Substitutions in a minibinder against a Daejeonella fibronectin type-III domain-containing protein

The target was a fibronectin type-III domain-containing protein from Daejeonella, possibly a single domain of it, and the binder had 81 residues. All structures and outcomes here were computed, not measured.

Target sequence: MKLKNFIIILFFIIGVGCQKGEKASPQPEKAILTFPIDNTICLEGNIISNTESSINFTWNSSNNTDAYEFSLKNLITGVSLIKLVNTTNIEVSLLRNTPYSWFVSSISTKNAFIAKSDTWKFYNSGPGSISYSPFPAEIIAPKKEESVQPISGNINLEWKGSDVDGDIINYDIYFGSSLIPPIFISKTTYTTLKDVPVKENITYYWKVITRDSKGNLSDSGLYQFVVK

Starting design: MIYEQTFDLEEDPERARFVEDEDGNPMILIHAEYTNEDGEDKVAALLRNKETGKVKALNDDIEVLSAELEGNKVTVRWKEK

Here is the predicted structure of the unmutated complex.
């Protein structure tokens, strides 16, 4: 009984490096983005008109990848472009003086895992500008259309600001149960608001206005969530 | 053996989603996980033109038979080569 299994196990250990392995193909690895550089102004576009220029987005190839899904978002409008390509670059016509975010997802025909790159953002340069508005604030929590449960009747708000010029000075937070939320906090230097009171079964609306030292503003857009 | 799966474009975005090809054509990318007759876990990766209904396999080892879109649901059928 035990001696037979021990002998079998001993021989099996010597001759085996393949116990219980699945024959699944390896996952695709995430791509490494190269251009346009994160948190910069892209000046190298090919000018098409006063309002448009084309940008050649590039990334390094990744292992175990058969195609790339290129995802680009206009940070002012929220409109996204998603293209499937077999190359490690894509040229896209963009609005000038406009902030974008982008990433690439690695796709395999042998493994269902989708490997997403880091997300980068940049301004596509405009004519003669020496100052750029902050990027629209990134809403961290609550996420768009989230259902939240309060803690002792409260929730926390969290956002993130960024700026190519590095000169954000403060934020205005609009918050309420109206589609046009009133000002809630003005000129805060924090990126969070804790213990914001809420009522159950109410939909709340909010947005973040980001201000820099030159008086430029950006608008996160309107976000909503429901309190359960 | 013929394999068949149905995906909801709103509920299953990791398995079936809208993309564009390089020429800007609207497409549906489908990532169907399945286990074949030999017990191997595999993927059928399919690309369907949203407007024309033409479909092709991205894999070299499958033959796509159909990819029917009805509302938000896409039903794909394929076999192994």
């Amino acid at each position: 009984m035990k001696l037979k299994n021990f002998i079998i196990i001993l021989f099996f250990i010597i001759g085996v490096g393949c116990q219980k392995g699945e024959k699944a193909s390896p996952q695709p690895e995430k791509a490494i983005l190269t251009f346009p550089i994160d948190n910069t102004i892209c000046l190298e576009g090919n000018i098409i008109s006063n309002t448009e220029s084309s940008i050649n987005f590039t990334w390094n190839s990744s292992n175990n990848t058969d195609a790339y899904e290129f995802s680009l978002k206009n940070l002012i409008t929220g409109v996204s472009l998603i293209k499937l390509v077999n190359t490690t670059n894509i040229e896209v016509s963009l609005l000038r003086n406009t902030p974008y975010s982008w990433f690439v997802s690695s796709i395999s025909t042998k493994n269902a895992f989708i490997a997403k790159s880091d997300t980068w953002k940049f301004y596509n340069s405009g004519p003669g500008s020496i100052s750029y508005s902050p990027f629209p604030a990134e809403i961290i929590a609550p996420k768009k259309e989230e259902s939240v449960q309060p803690i002792s009747g409260n929730i926390n708000l969290e956002w993130k600001g960024s700026d190519v010029d590095g000169d954000i000075i403060n934020y205005d937070i609009y918050f309420g149960s109206s589609l046009i939320p009133p000002i809630f906090i003005s000129k805060t230097t924090y990126t969070t608001l804790k213990d914001v009171p809420v009522k159950e079964n109410i939909t709340y609306y909010w947005k973040v206005i980001t201000r820099d030292s030159k008086g430029n503003l950006s608008d996160s857009g309107l976000y909503q969530f429901v309190v359960k | 053996m013929i394999y068949e799966q149905t995906f909801d474009l709103e509920e299953d975005p990791e398995r079936a989603r809208f993309v564009e090809d390089e020429d800007g054509n609207p497409m549906i990318l489908i990532h169907a996980e399945y286990t074949n007759e030999d017990g191997e876990d595999k993927v059928a990766a399919l690309l369907r033109n949203k407007e024309t209904g033409k479909v092709k396999a991205l894999n070299d080892d499958i033959e796509v038979l159909s990819a029917e879109l009805e509302g938000n649901k896409v039903t794909v059928r394929w076999k192994e080569k």

The binder's second strand lay along a target strand, with Glu20 hydrogen bonding, backbone to backbone, to target Ile82 and Leu84. Binder Arg17 formed a salt bridge with target Glu69, while Val19, Leu29 and Leu47 covered target Ile82 and Leu84. Binder His31, Glu33, Val43, Ala45 and Asn59 met the target loop from Ser108 to Ala112. Each design was compared with the baseline, the best design up to that point.

The binder bearing G24D outperformed the baseline in the prediction. Gly24, on the binder's third strand, had only grazed target Lys83. Aspartate supplied a negative charge and formed a salt bridge with that lysine, the likely source of the gain. G24D was kept.

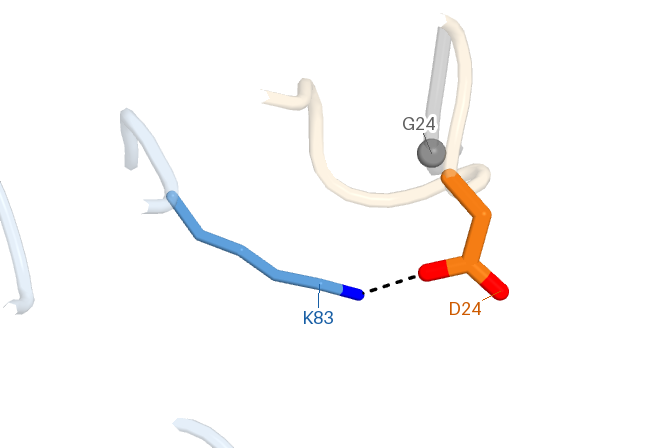
G24D beside target Lys83, with the old side chain gray, the new one orange and target residues blue. Dashes in these pictures mark polar contacts in a single prediction; a bond that most other predictions lack is treated as absent in the text.

Binding was modelled for A45M, which neither helped nor hurt. On the fourth strand, methionine kept alanine's contact with target Thr109 and reached Ile107. However, binder His31 lost its hydrogen bond to target Ser108, and binder Val43 lost some packing on the loop. Gains and losses may have cancelled, and Ala45 stayed.

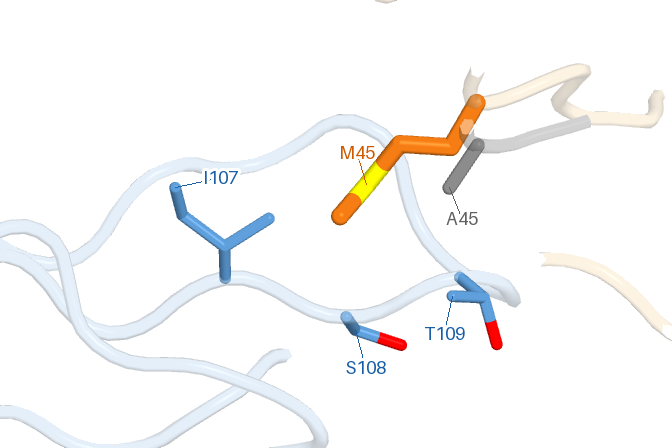
A45M with target Ile107, Ser108 and Thr109.

Basically, H31L pushed predicted binding upward. His31, on the third strand, had hydrogen bonded to the backbone of target Ser108 and rested on Ala112. Leucine instead packed against target Ile107 and Ile114, suggesting that covering these hydrophobic side chains was worth more than the hydrogen bond. H31L joined the baseline.

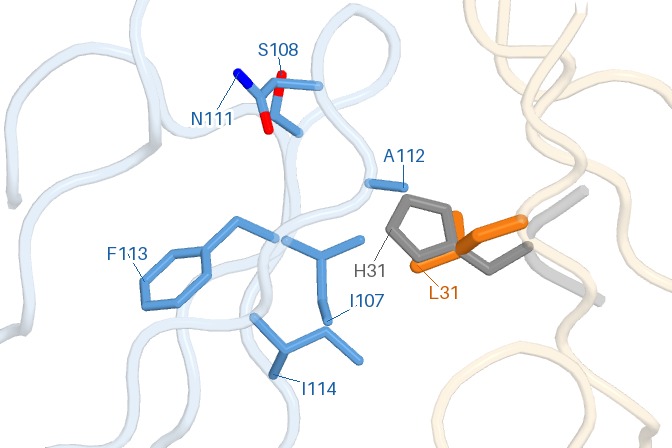
H31L with target Ile107, Ser108 and Asn111 through Ile114.

E40H seemed to leave predicted affinity intact. Glu40, on the fourth strand, had no lasting contact with the target. Histidine reached target Gly21 and Glu22, but that packing apparently added little, and it was not kept.

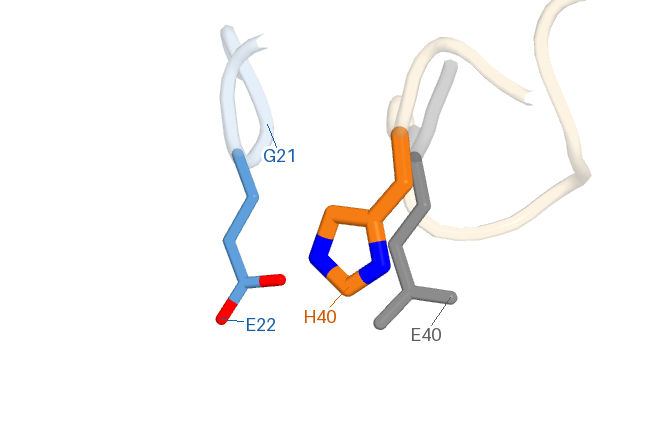
E40H near target Gly21 and Glu22.

The design combining R17K and E22M was predicted to outperform the baseline. On the second strand, Lys17 preserved the salt bridge to target Glu69 and also packed against it. Met22, in a loop, lay on target Val85 as glutamate had, offering a nonpolar partner. Binder Glu20 gained a salt bridge to target Lys83 and binder Leu29 reached target Glu69, though some packing elsewhere was lost. This design alone could not divide the credit, and both substitutions were carried forward.

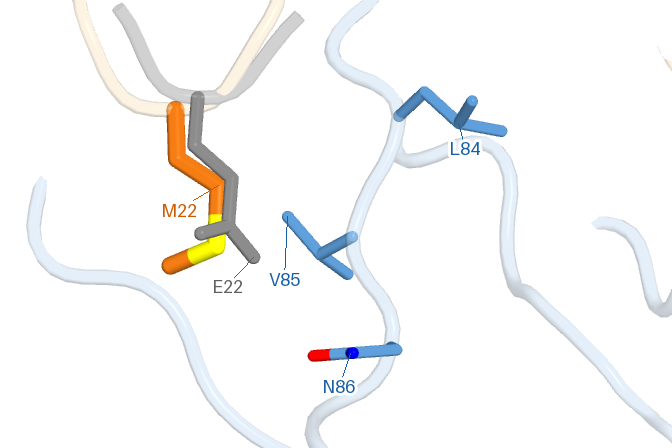
E22M with target Leu84, Val85 and Asn86.

Binding was computed for the reversion K17R, which hurt it. Arginine still paired with target Glu69 but no longer packed on it, and the Glu20 salt bridge and Leu29 contact just gained both disappeared. With the charge unchanged, the slimmer lysine probably fitted better. Lys17 stayed.

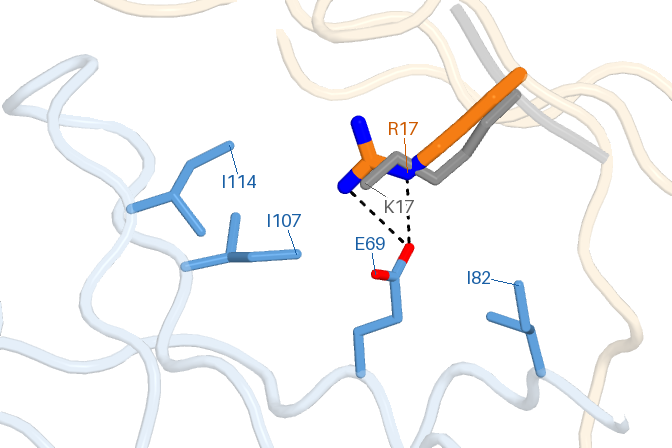
K17R with target Glu69, Ile82, Ile107 and Ile114.

Together, L31H and E40R pushed predicted binding sharply downward. Leu31 had packed on target Ile107, while Glu40 had only brushed target Lys23. No reliable bound arrangement emerged, so there were no new contacts to read. Losing the leucine may have contributed, but histidine had been tolerated in the starting design. Neither substitution was kept.

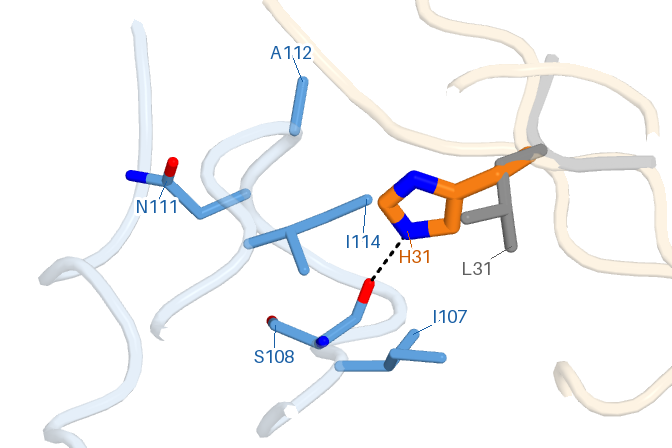
L31H with target Ile107, Ser108, Asn111, Ala112 and Ile114.

E33F with L58E seemed to diminish predicted affinity greatly. Glu33, on the third strand, had rested on target Ala112, and Leu58, in a loop, on target Leu84. The variant could not be placed with confidence. A bulky ring beside the target loop or a charge beside a leucine could each have been responsible, and both were dropped.

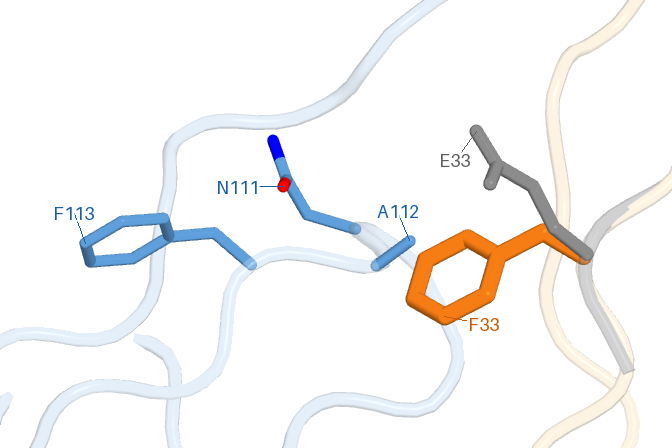
E33F, laid onto the earlier design's pose, with target Asn111, Ala112 and Phe113.

The binder bearing V43I fell far short of the baseline in the prediction. Val43, on the fourth strand, had shared a backbone hydrogen bond with target Thr109 and packed on Thr109, Asn111 and Ala112. Isoleucine kept all this and added Ser108, while binder Arg15 stopped packing on target Ala112. These contacts did not explain so large a loss, though the loop may have had little room for an extra carbon. Val43 stayed.

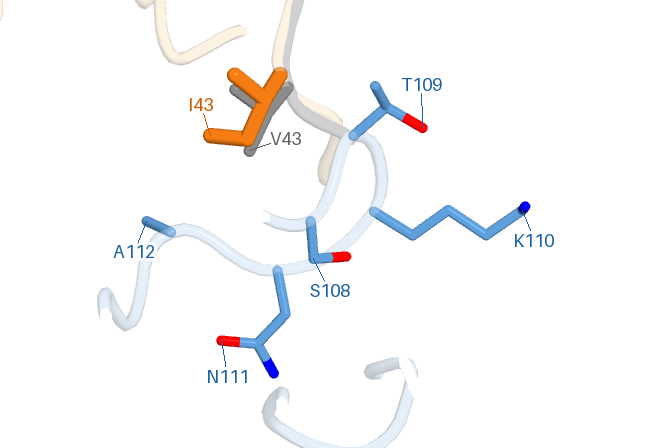
V43I against target Ser108 through Ala112.

Modelled binding was evaluated for M22E with K42E, and the pair made little difference. Glu22 packed on target Val85 as methionine had. On the fourth strand, Glu42 replaced a barely engaged lysine and formed a salt bridge with target Lys110, as did binder Asp61. Binder Arg15 and Val43 lost some packing on the loop, perhaps offsetting the new charge pairs. The baseline was unchanged.

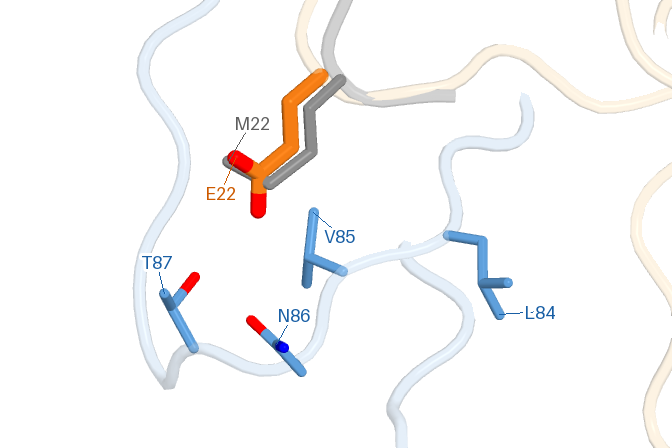
M22E with target Leu84 through Thr87.

In combination, E14N and L58E drove predicted binding far downward. Loop position 14 only skimmed the target near Ile114 with either side chain. Glu58 lost leucine's contact with target Leu84, the binder shifted, and Arg15 lost its hydrogen bond to the backbone of target Ala112. L58E had now appeared in two much poorer designs, which cast suspicion on a charge there, although it was never tried alone. Neither substitution was kept.

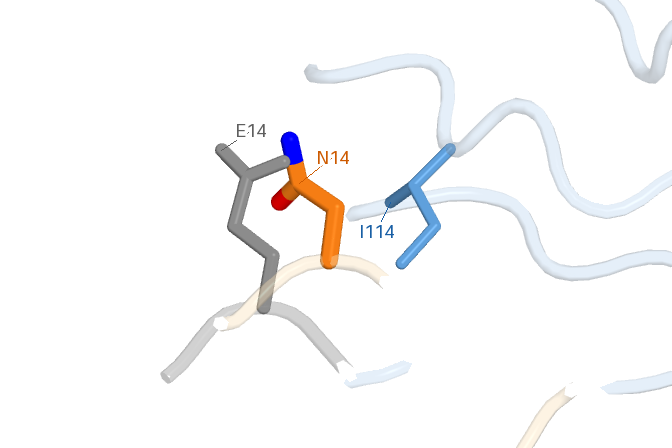
E14N near target Ile114.

V19Y with E40R seemed to weaken predicted affinity severely. Val19, on the second strand, had packed on target Ile82, and Glu40 had made only glancing contact with target Lys23. No dependable complex was obtained. Tyrosine may have been too large where the strands met, but E40R had also featured in an earlier large loss and could not be cleared. Both were set aside.

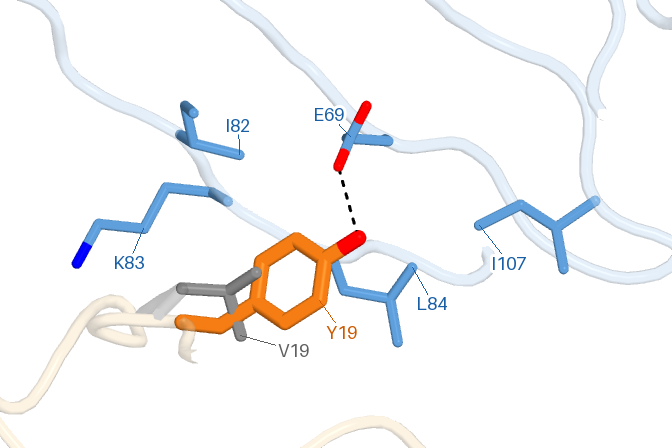
V19Y with target Glu69, Ile82, Lys83, Leu84 and Ile107.

The binder bearing L31W was predicted to underperform the baseline by a wide margin. Where leucine had sat against target Ile107, tryptophan gave no trustworthy placement of the binder. Hydrophobicity alone was apparently not enough, and the large, rigid ring probably did not fit. Leu31 stayed.

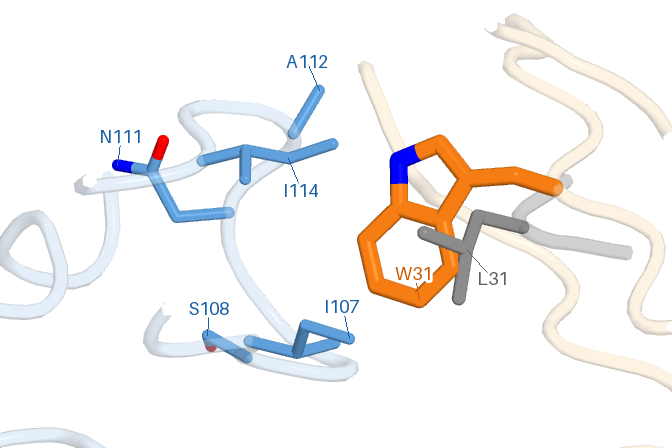
L31W with target Ile107, Ser108, Asn111, Ala112 and Ile114.

Binding was modelled for E40K, which neither improved nor weakened it. Lysine, like glutamate, hardly reached target Lys23. Charge seemed to matter little at this edge of the interface, so positive charge alone was an unlikely explanation for the losses involving E40R. Glu40 was retained.

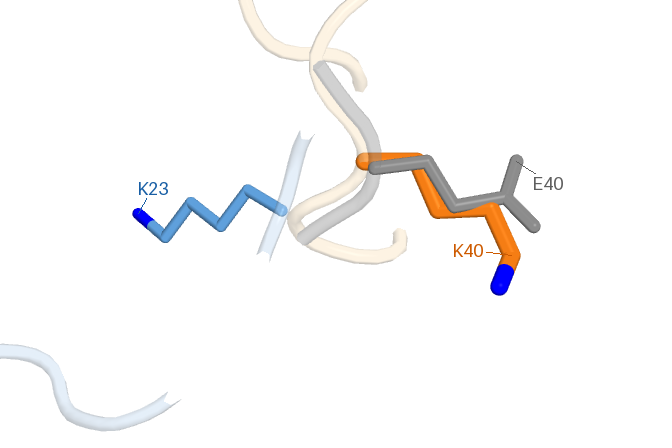
E40K near target Lys23.

Together, E33P and D41E pushed predicted binding upward. Pro33 packed on target Ala112 as glutamate had, now with a compact, uncharged ring. On the fourth strand, the longer Glu41 settled on target Ala24, which aspartate had only grazed, while binder Arg15 lost its packing on target Ala112. Either added rigidity or added reach might have helped, and both substitutions entered the baseline.

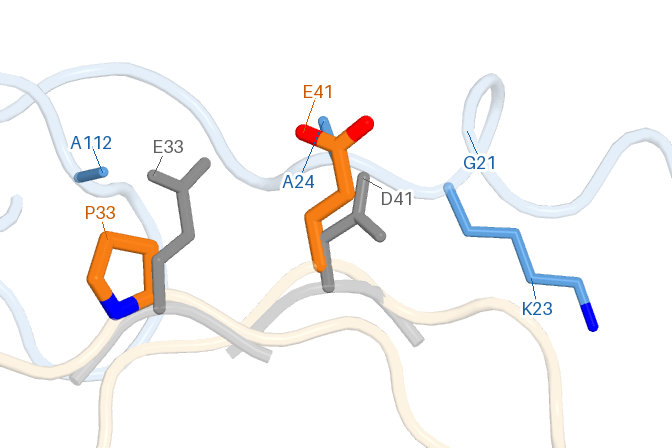
E33P and D41E with target Gly21, Lys23, Ala24 and Ala112.

L31R seemed to diminish predicted affinity. Arginine kept leucine's contact with target Ile107 and reached Ile114, but binder Arg15 lost its hydrogen bond to the backbone of target Ala112. A charged group probably suited this hydrophobic patch poorly despite the extra contact. Leu31 stayed.

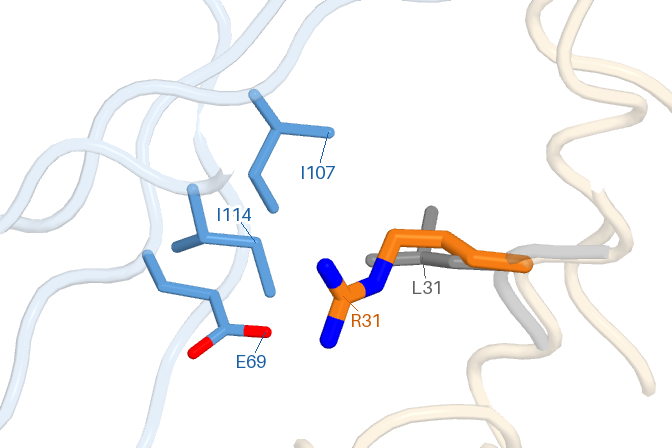
L31R with target Glu69, Ile107 and Ile114.

The best design overall carried R17K, E22M, G24D, H31L, E33P and D41E. It was predicted to bind far better than the starting design, with a confidently modelled interface.

Final design: MIYEQTFDLEEDPERAKFVEDMDDNPMILILAPYTNEDGEEKVAALLRNKETGKVKALNDDIEVLSAELEGNKVTVRWKEK

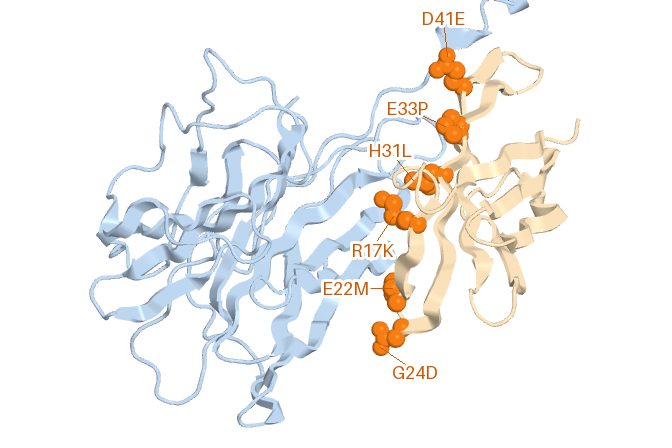
The final complex, with the target pale blue, the binder pale orange and side chains that differ from the start as orange spheres.

The predictions favored a binder that paired its backbone with target Ile82 and Leu84 through Glu20, and with target Thr109 through Val43. Around these anchors lay aliphatic side chains of modest size: Val19 on target Ile82, Leu29 and Leu47 on target Leu84, and Val43 against the loop. The clearest preference was for leucine at binder position 31, against target Ile107, over histidine, tryptophan or arginine. Charge was favored where it had a partner, with Asp24 facing target Lys83, and lysine rather than arginine at position 17 facing target Glu69. Pro33 and Glu41 were favored as a pair, while the case for Met22 remained uncertain.

The predictions argued against extra bulk at binder positions 31 and 43. They also counselled caution with aromatic rings at 19 and 33, glutamate at 58 and arginine at 40, although these were only tried in combinations. Added contacts at positions 40 and 45 brought no predicted gain, suggesting that fit mattered more than simply touching more of the target.